A tryptophan on a strand of the target, a bacterial DUF6984 domain-containing protein, is the landmark of this site. Around it lie acidic side chains and loops bearing methionine and phenylalanine. The binder is a 68-residue minibinder. All structures and outcomes here are computed, and none is a laboratory measurement.

Target sequence: MTLNYKIRPRMLRTEEDLLIRVLLSSQQNKLDFLRQLDIALVSDMQDGGMGSIRFVCDENRHLGRAIVEADYVDSDDVLVSIVVNVDQNERLFEVDMWKVNFLPLRRYPSPEAVTIKKPV

Starting binder: SIAEKVDRYSEAVEREDPKDVKARVLADEELVEAFEKHGILLNFTEDNDEYIRSSLRHILRLLRKALQ

Predicted complex (target, then binder):
């Protein structure tokens, strides 16, 4: 067994799981995505504390496309952009969170606090 | 056009060293002026690749939408 100490896989936190399920709620193939979530391991991305996570996979893969975009207003009244990305094979790749002032996330979004934009 | 330039940088962000792409973006006077015109901040506070790539992806996406 080989540990990759640069990537520390973990299960989704409850708040992440709840958020991602809502973000995926309008996808045509949501059953496949929900199945992926049920067994998902993730790692924290080094994004300056903005809360982005990468879905861990042993396969060689790269960013494919965004499938969901959403907005969230953090507790300091600053806009956070949330994007769910899939890889080149249409499998969950990352949840990318980015705060427009480049500062760390103050509060993780609850599902009711996000405004989902049209799927791309 | 600026839109075509944004598209080229957006492709580069995903394929190339993000530090190199960041340097080229910040040195591109036409592009920086466009970011400023549309109120898009360029306040990079970290120097790691994932942060830079994510930040570049997002600011280029914001600019692309503003140009539509």
């Amino acid at each position: 067994m080989t540990l990759n100490y640069k990537i520390r896989p973990r299960m989704l936190r409850t708040e992440e799981d709840l958020l991602i399920r809502v973000l995926l709620s309008s996808q045509q193939n949501k059953l496949d995505f929900l199945r992926q979530l049920d067994i998902a391991l993730v790692s924290d991305m080094q994004d300056g504390g903005m809360g982005s996570i990468r879905f861990v996979c042993d396969e060689n893969r790269h960013l494919g496309r965004a499938i969901v975009e959403a907005d969230y207003v953090d507790s300091d009244d600053v806009l956070v952009s949330i994007v769910v990305n899939v890889d080149q094979n249409e499998r969950l790749f990352e949840v990318d969170m980015w705060k427009v002032n480049f500062l760390p996330l103050r509060r993780y979004p609850s599902p009711e606090a996000v405004t989902i934009k049209k799927p791309v | 056009s600026i839109a075509e330039k944004v598209d080229r940088y957006s492709e580069a962000v995903e394929r190339e060293d993000p530090k190199d792409v960041k340097a080229r973006v910040l040195a591109d006077e036409e592009l920086v002026e466009a970011f400023e015109k549309h109120g898009i901040l360029l306040n990079f506070t970290e120097d790691n690749d994932e942060y830079i790539r994510s930040s570049l992806r997002h600011i280029l996406r914001l600019l692309r939408k503003a140009l539509q």

The binder's fourth helix lies against the target's Trp98 and the neighboring Glu94 and Asp96, while the loop before that helix meets the target's Phe102. Edits always refer to the binder. Each mutant is compared with the parent, the best design so far.

The I59K mutant is predicted to bind more weakly than the parent. Binder Ile59, on the fourth helix, rests against target Trp98 and Phe102. Lysine keeps no steady contact, and the binder sits differently. A charged tip presumably suits this aromatic patch poorly.

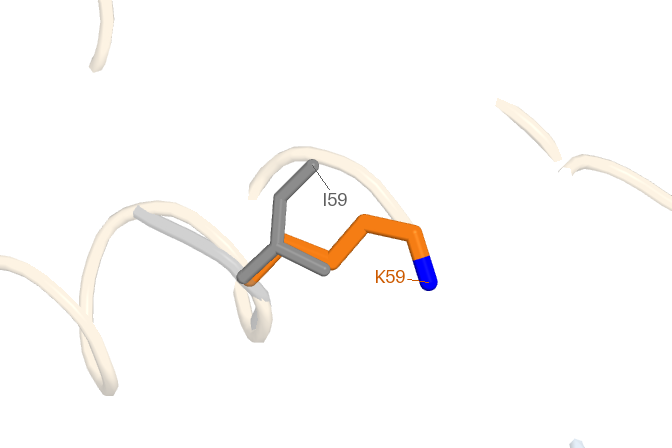
I59K, with the old binder laid onto the new pose and no target residue near enough to draw; close-ups show old side chains in gray, new ones in orange and target residues in blue. Throughout, dashed lines are the polar contacts of just the one model drawn; the text follows the consensus of the predictions, so the two can differ.

Carrying L41R and R61D, the binder is greatly impaired in predicted binding. In the parent, loop residue Leu41 lies against target Asn101 and Phe102, and helix residue Arg61 grazes target Glu69 and Val83. The mutant has no reliable placement. Aspartate might repel Glu69, but the two edits cannot be separated.

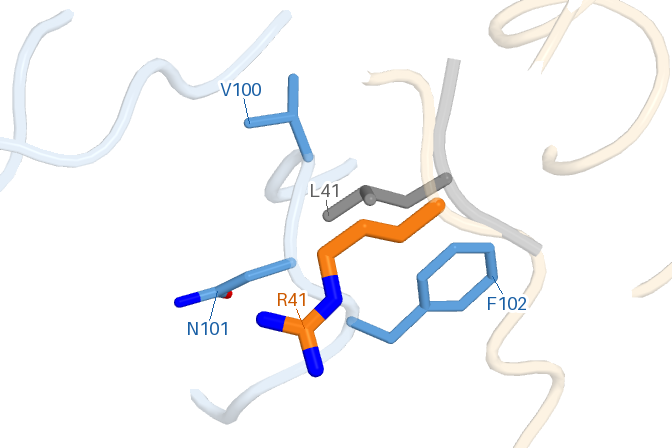
L41R beside target Val100, Asn101 and Phe102.

F44Y is expected to give a looser complex than the parent. Both rings at this loop position lean on target Phe102, so the contacts leave the loss unexplained. The added hydroxyl may be awkward to accommodate.

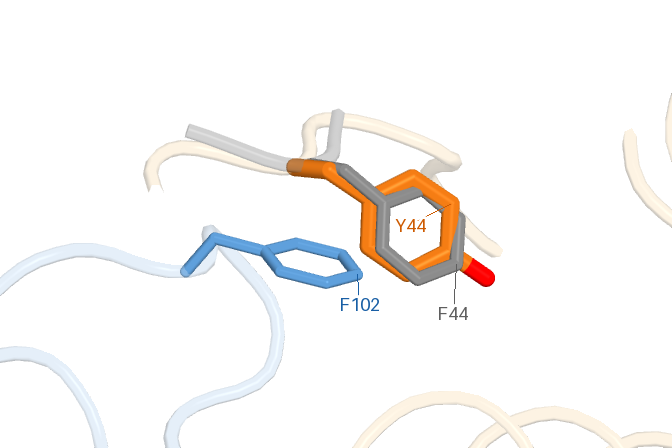
F44Y beside target Phe102.

Relative to the parent, L42K with E46H is predicted to bind worse. In the binder's loop, position 42 only brushes target Phe102 as either leucine or lysine. Glu46 sits against target Gly48, which histidine scarcely reaches, and binder Asn43 loses its contact with Phe102. The loop seems to fit less closely, through either edit or both.

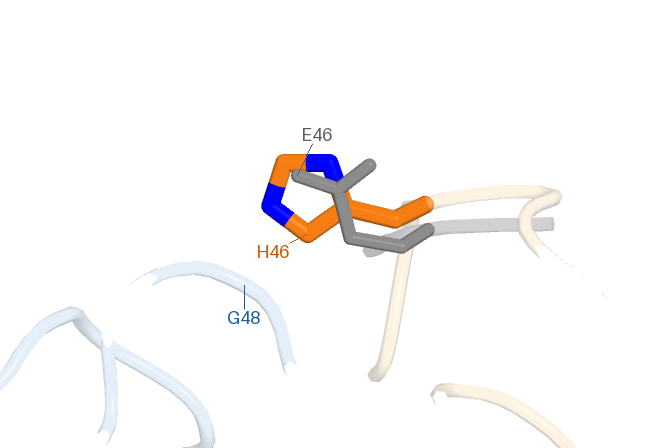
E46H beside target Gly48.

The predicted effect of R61Y is a large drop in engagement. Binder Arg61 makes only glancing contact with target Glu69 and Val83, yet with tyrosine no dependable pose emerges. Both substitutions so far at this position remove a flexible positive side chain near Glu69, which may matter more than the faint contact suggests.

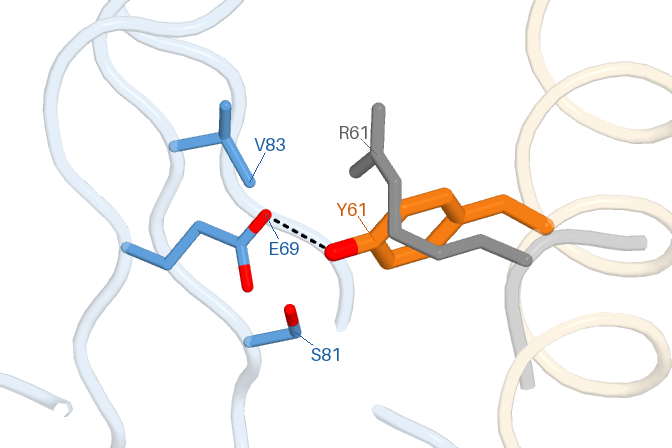
R61Y near target Glu69, Ser81 and Val83.

The modelled interaction of the S54I mutant gains greatly in strength over the parent. Binder Ser54, on the fourth helix, hydrogen-bonds to target Asp96, whereas isoleucine nestles against target Met45 and Trp98. Binder His58 also loses its hydrogen bond and packing with Asp96. Covering nonpolar surface apparently outweighs both bonds, plausibly because water can replace exposed hydrogen bonds at little cost. This mutant becomes the parent.

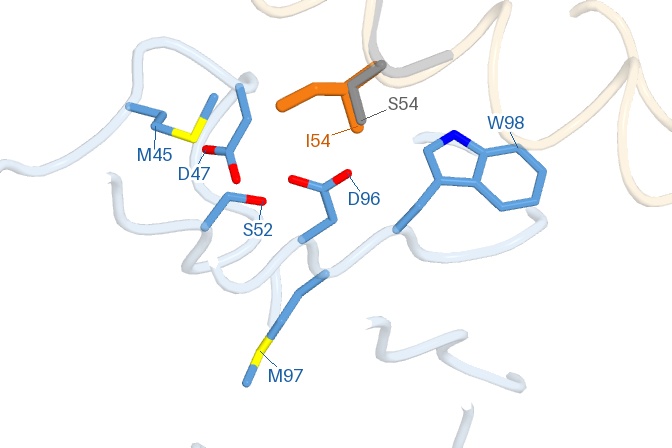
S54I among target Met45, Asp47, Ser52, Asp96, Met97 and Trp98.

With H58S, the binder is improved in predicted binding. In the parent, His58, one turn past Ile54, touches target Ser81, Val83 and Trp98. Serine touches only Trp98, while binder Ile54 loses its contact with that ring and Ser55 loses its hydrogen bond to it. These losses do not explain the gain, though a smaller residue may let the helix settle more comfortably. H58S is carried forward.

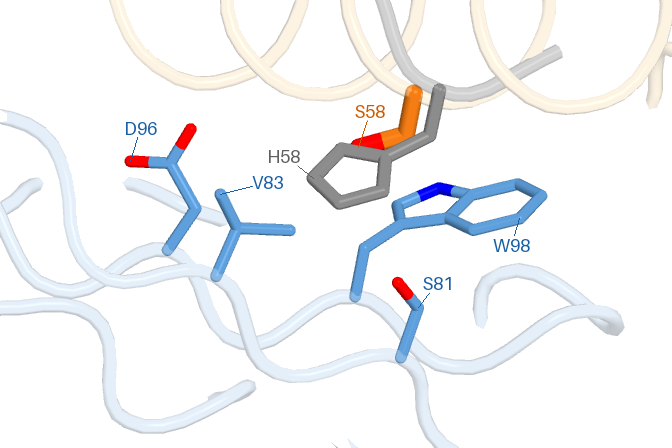
H58S near target Ser81, Val83, Asp96 and Trp98.

E50D with Y51F is computed to be tighter than the parent. Both sit early in the fourth helix. Binder Asp50 does what glutamate does, lying against target Met45 and Gln46, hydrogen-bonding to the Gln46 backbone and forming a salt bridge with target Arg54.

Binder Phe51 keeps tyrosine's backbone hydrogen bond to Gln46 and its contact with target Asp47, but trades target Gly48 for Met50 and Phe102. Binder Ile54 now also meets Asp96. A ring without a hydroxyl plausibly suits its new nonpolar neighbors, although neither edit is tested alone. Both join the parent.

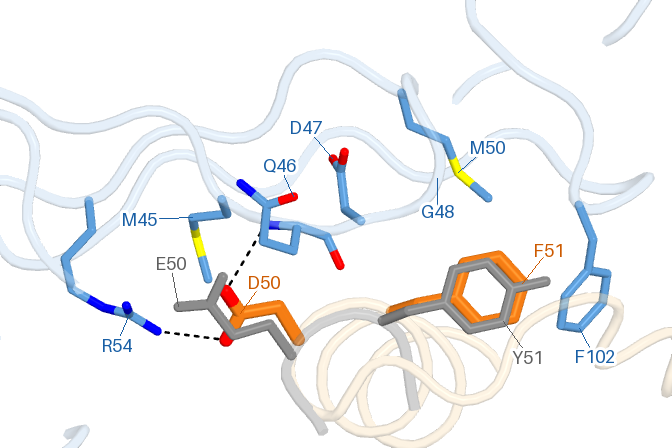
Y51F and E50D with target Met45, Gln46, Asp47, Gly48, Met50, Arg54 and Phe102.

Compared with this parent, L41Y is predicted to bind worse. Binder Leu41 now touches only target Asn101. Tyrosine adds Phe102, and binder Thr45 gains a hydrogen bond to the Phe102 backbone. The extra contacts cannot account for the decline, a reminder that touching more of the target need not mean fitting it better.

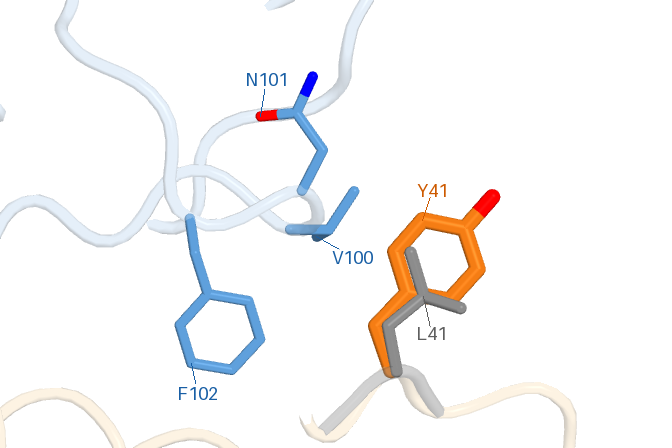
L41Y beside target Val100, Asn101 and Phe102.

Together, E46A and S55P sharply reduce predicted engagement. In the parent, Glu46 just skims target Gly48 and Ser55 rests on target Phe102, while the mutant cannot be placed with confidence. Proline is the likelier culprit, since it lacks the backbone hydrogen that a helix needs, but the pairing leaves this unproven.

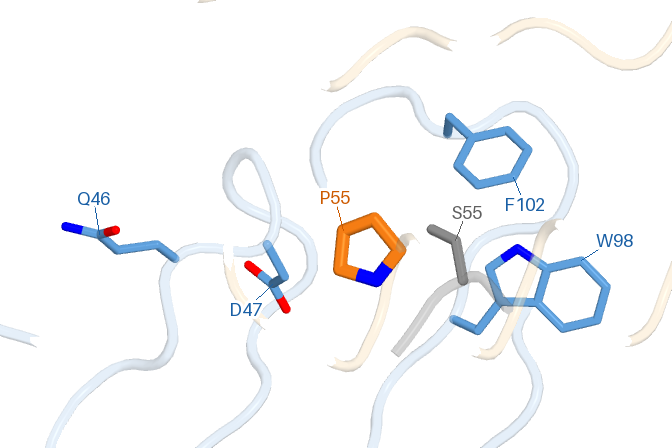
S55P near target Gln46, Asp47, Trp98 and Phe102.

The E46Q mutant keeps about the predicted strength of the parent, which stays in place. Glutamine, like glutamate, hardly reaches target Gly48, so the charge at this loop position appears dispensable.

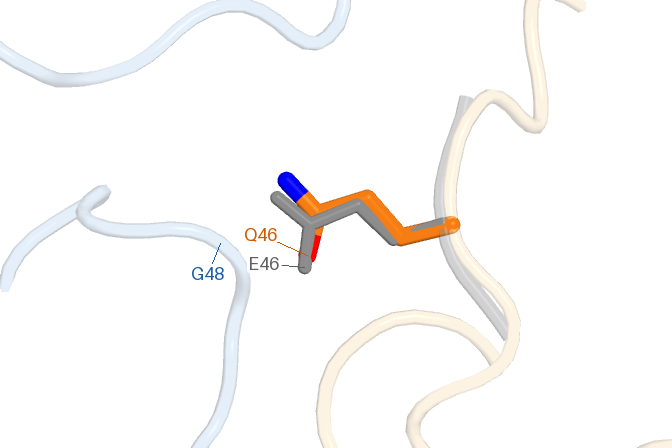
E46Q beside target Gly48.

Carrying I59V, the binder is essentially unchanged in predicted binding. Binder Ile59 now contacts only target Trp98. Valine meets both Trp98 and Phe102, and binder Phe51 picks up target Gly48. Unlike lysine, valine preserves a branched, nonpolar surface, which seems to be enough. The parent keeps isoleucine.

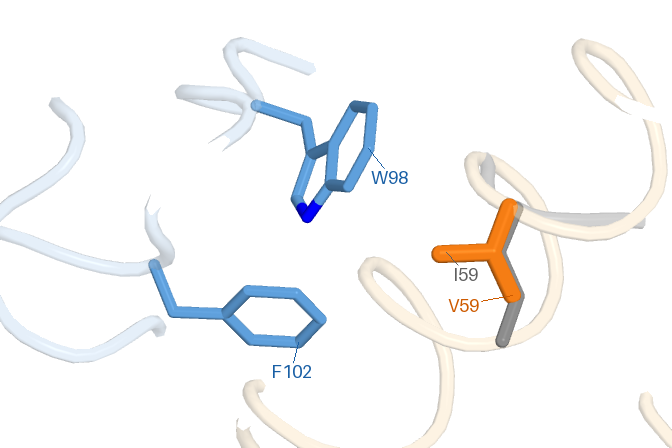
I59V beside target Trp98 and Phe102.

K65S is all but indistinguishable from the parent in computed binding and is not adopted. Binder Lys65, late in the fourth helix, forms a salt bridge with target Glu69 but also lies near the positive target Lys117. Serine makes no lasting contact, so giving up an attraction and a repulsion may roughly cancel.

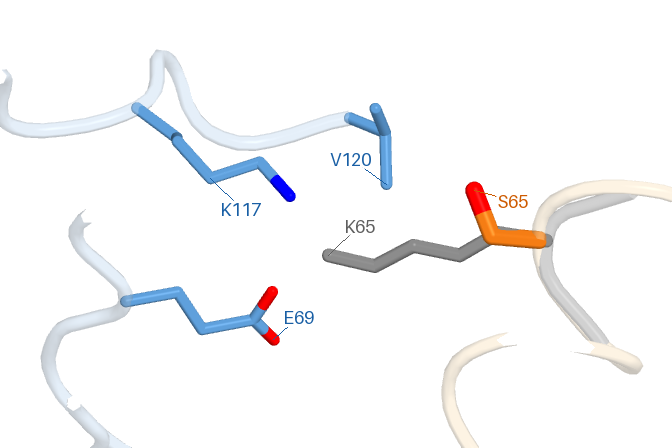
K65S near target Glu69, Lys117 and Val120.

Relative to the parent, A23D is expected to bind about the same. Neither alanine nor aspartate at this spot on the binder's second helix holds any contact with the target, and the edit is left behind.

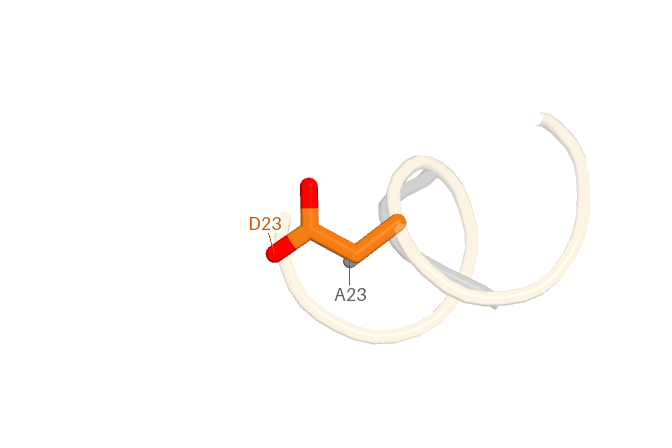
A23D, with no target residue close enough to draw.

Combining I2L and I59V leaves predicted engagement comparable to the parent's. Position 2, on the binder's first helix, has no stable target contact before or after, and Val59 rests on target Trp98 just as isoleucine does. Neither edit is kept.

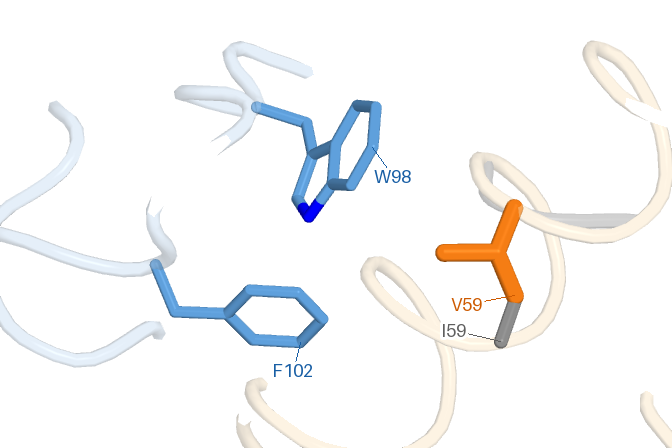
I59V beside target Trp98 and Phe102.

The N48E mutant roughly matches the parent in modelled strength. Asparagine and glutamate in this binder loop both lie against target Gln46, and the added charge finds no evident partner. The parent is retained.

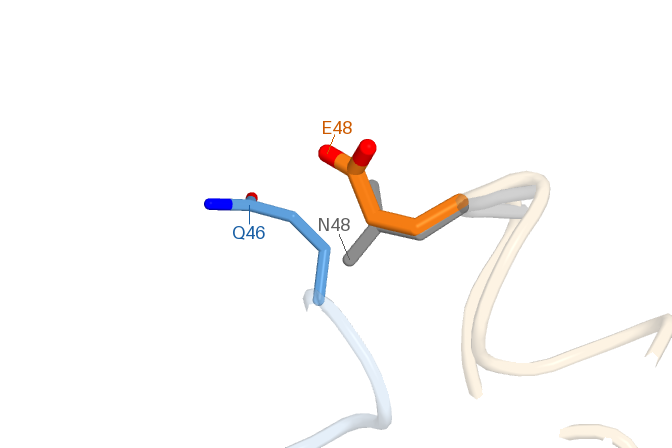
N48E beside target Gln46.

The best design overall carries E50D, Y51F, S54I and H58S. It is predicted to bind far better than the starting binder, and its modelled interface is confident.

Final binder: SIAEKVDRYSEAVEREDPKDVKARVLADEELVEAFEKHGILLNFTEDNDDFIRISLRSILRLLRKALQ

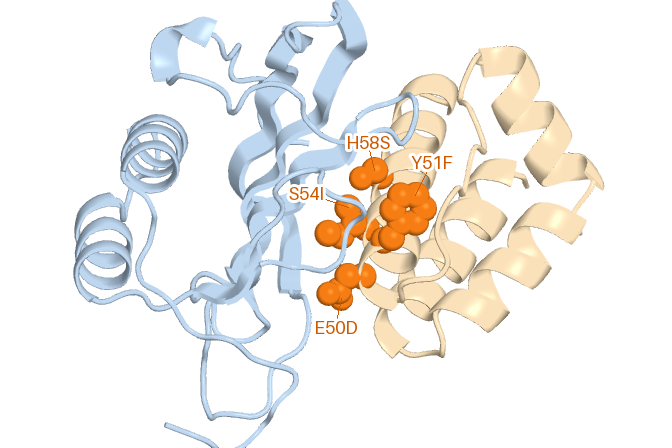
The final complex, with the target in pale blue, the binder in pale orange and side chains that differ from the start as orange spheres.

The predictions favor a binder whose fourth helix covers the target's nonpolar patches. The clearest preference is for isoleucine over serine at binder position 54, against target Met45. Over target Trp98, they favor a small residue at 58 and isoleucine or valine at 59, with binder Leu62 alongside. Phenylalanine at 51, reaching target Met50 and Phe102, is favored together with aspartate at 50, which pairs with target Arg54.

Around that core, the best model places positive side chains opposite the target's acids: binder Arg57 with Glu94 and Asp96, and binder Arg61 with Glu69. Arg57 is never varied, Arg61 looks worth keeping, and binder Lys65 appears optional. In the binder's loop, the predictions favor retaining Leu41 and Phe44 beside target Asn101 and Phe102, while tolerating glutamine at 46 and glutamate at 48. They disfavor lysine at 59, tyrosine at 41, 44 or 61 and, less certainly, an acid at 61 or a proline within the binding helix.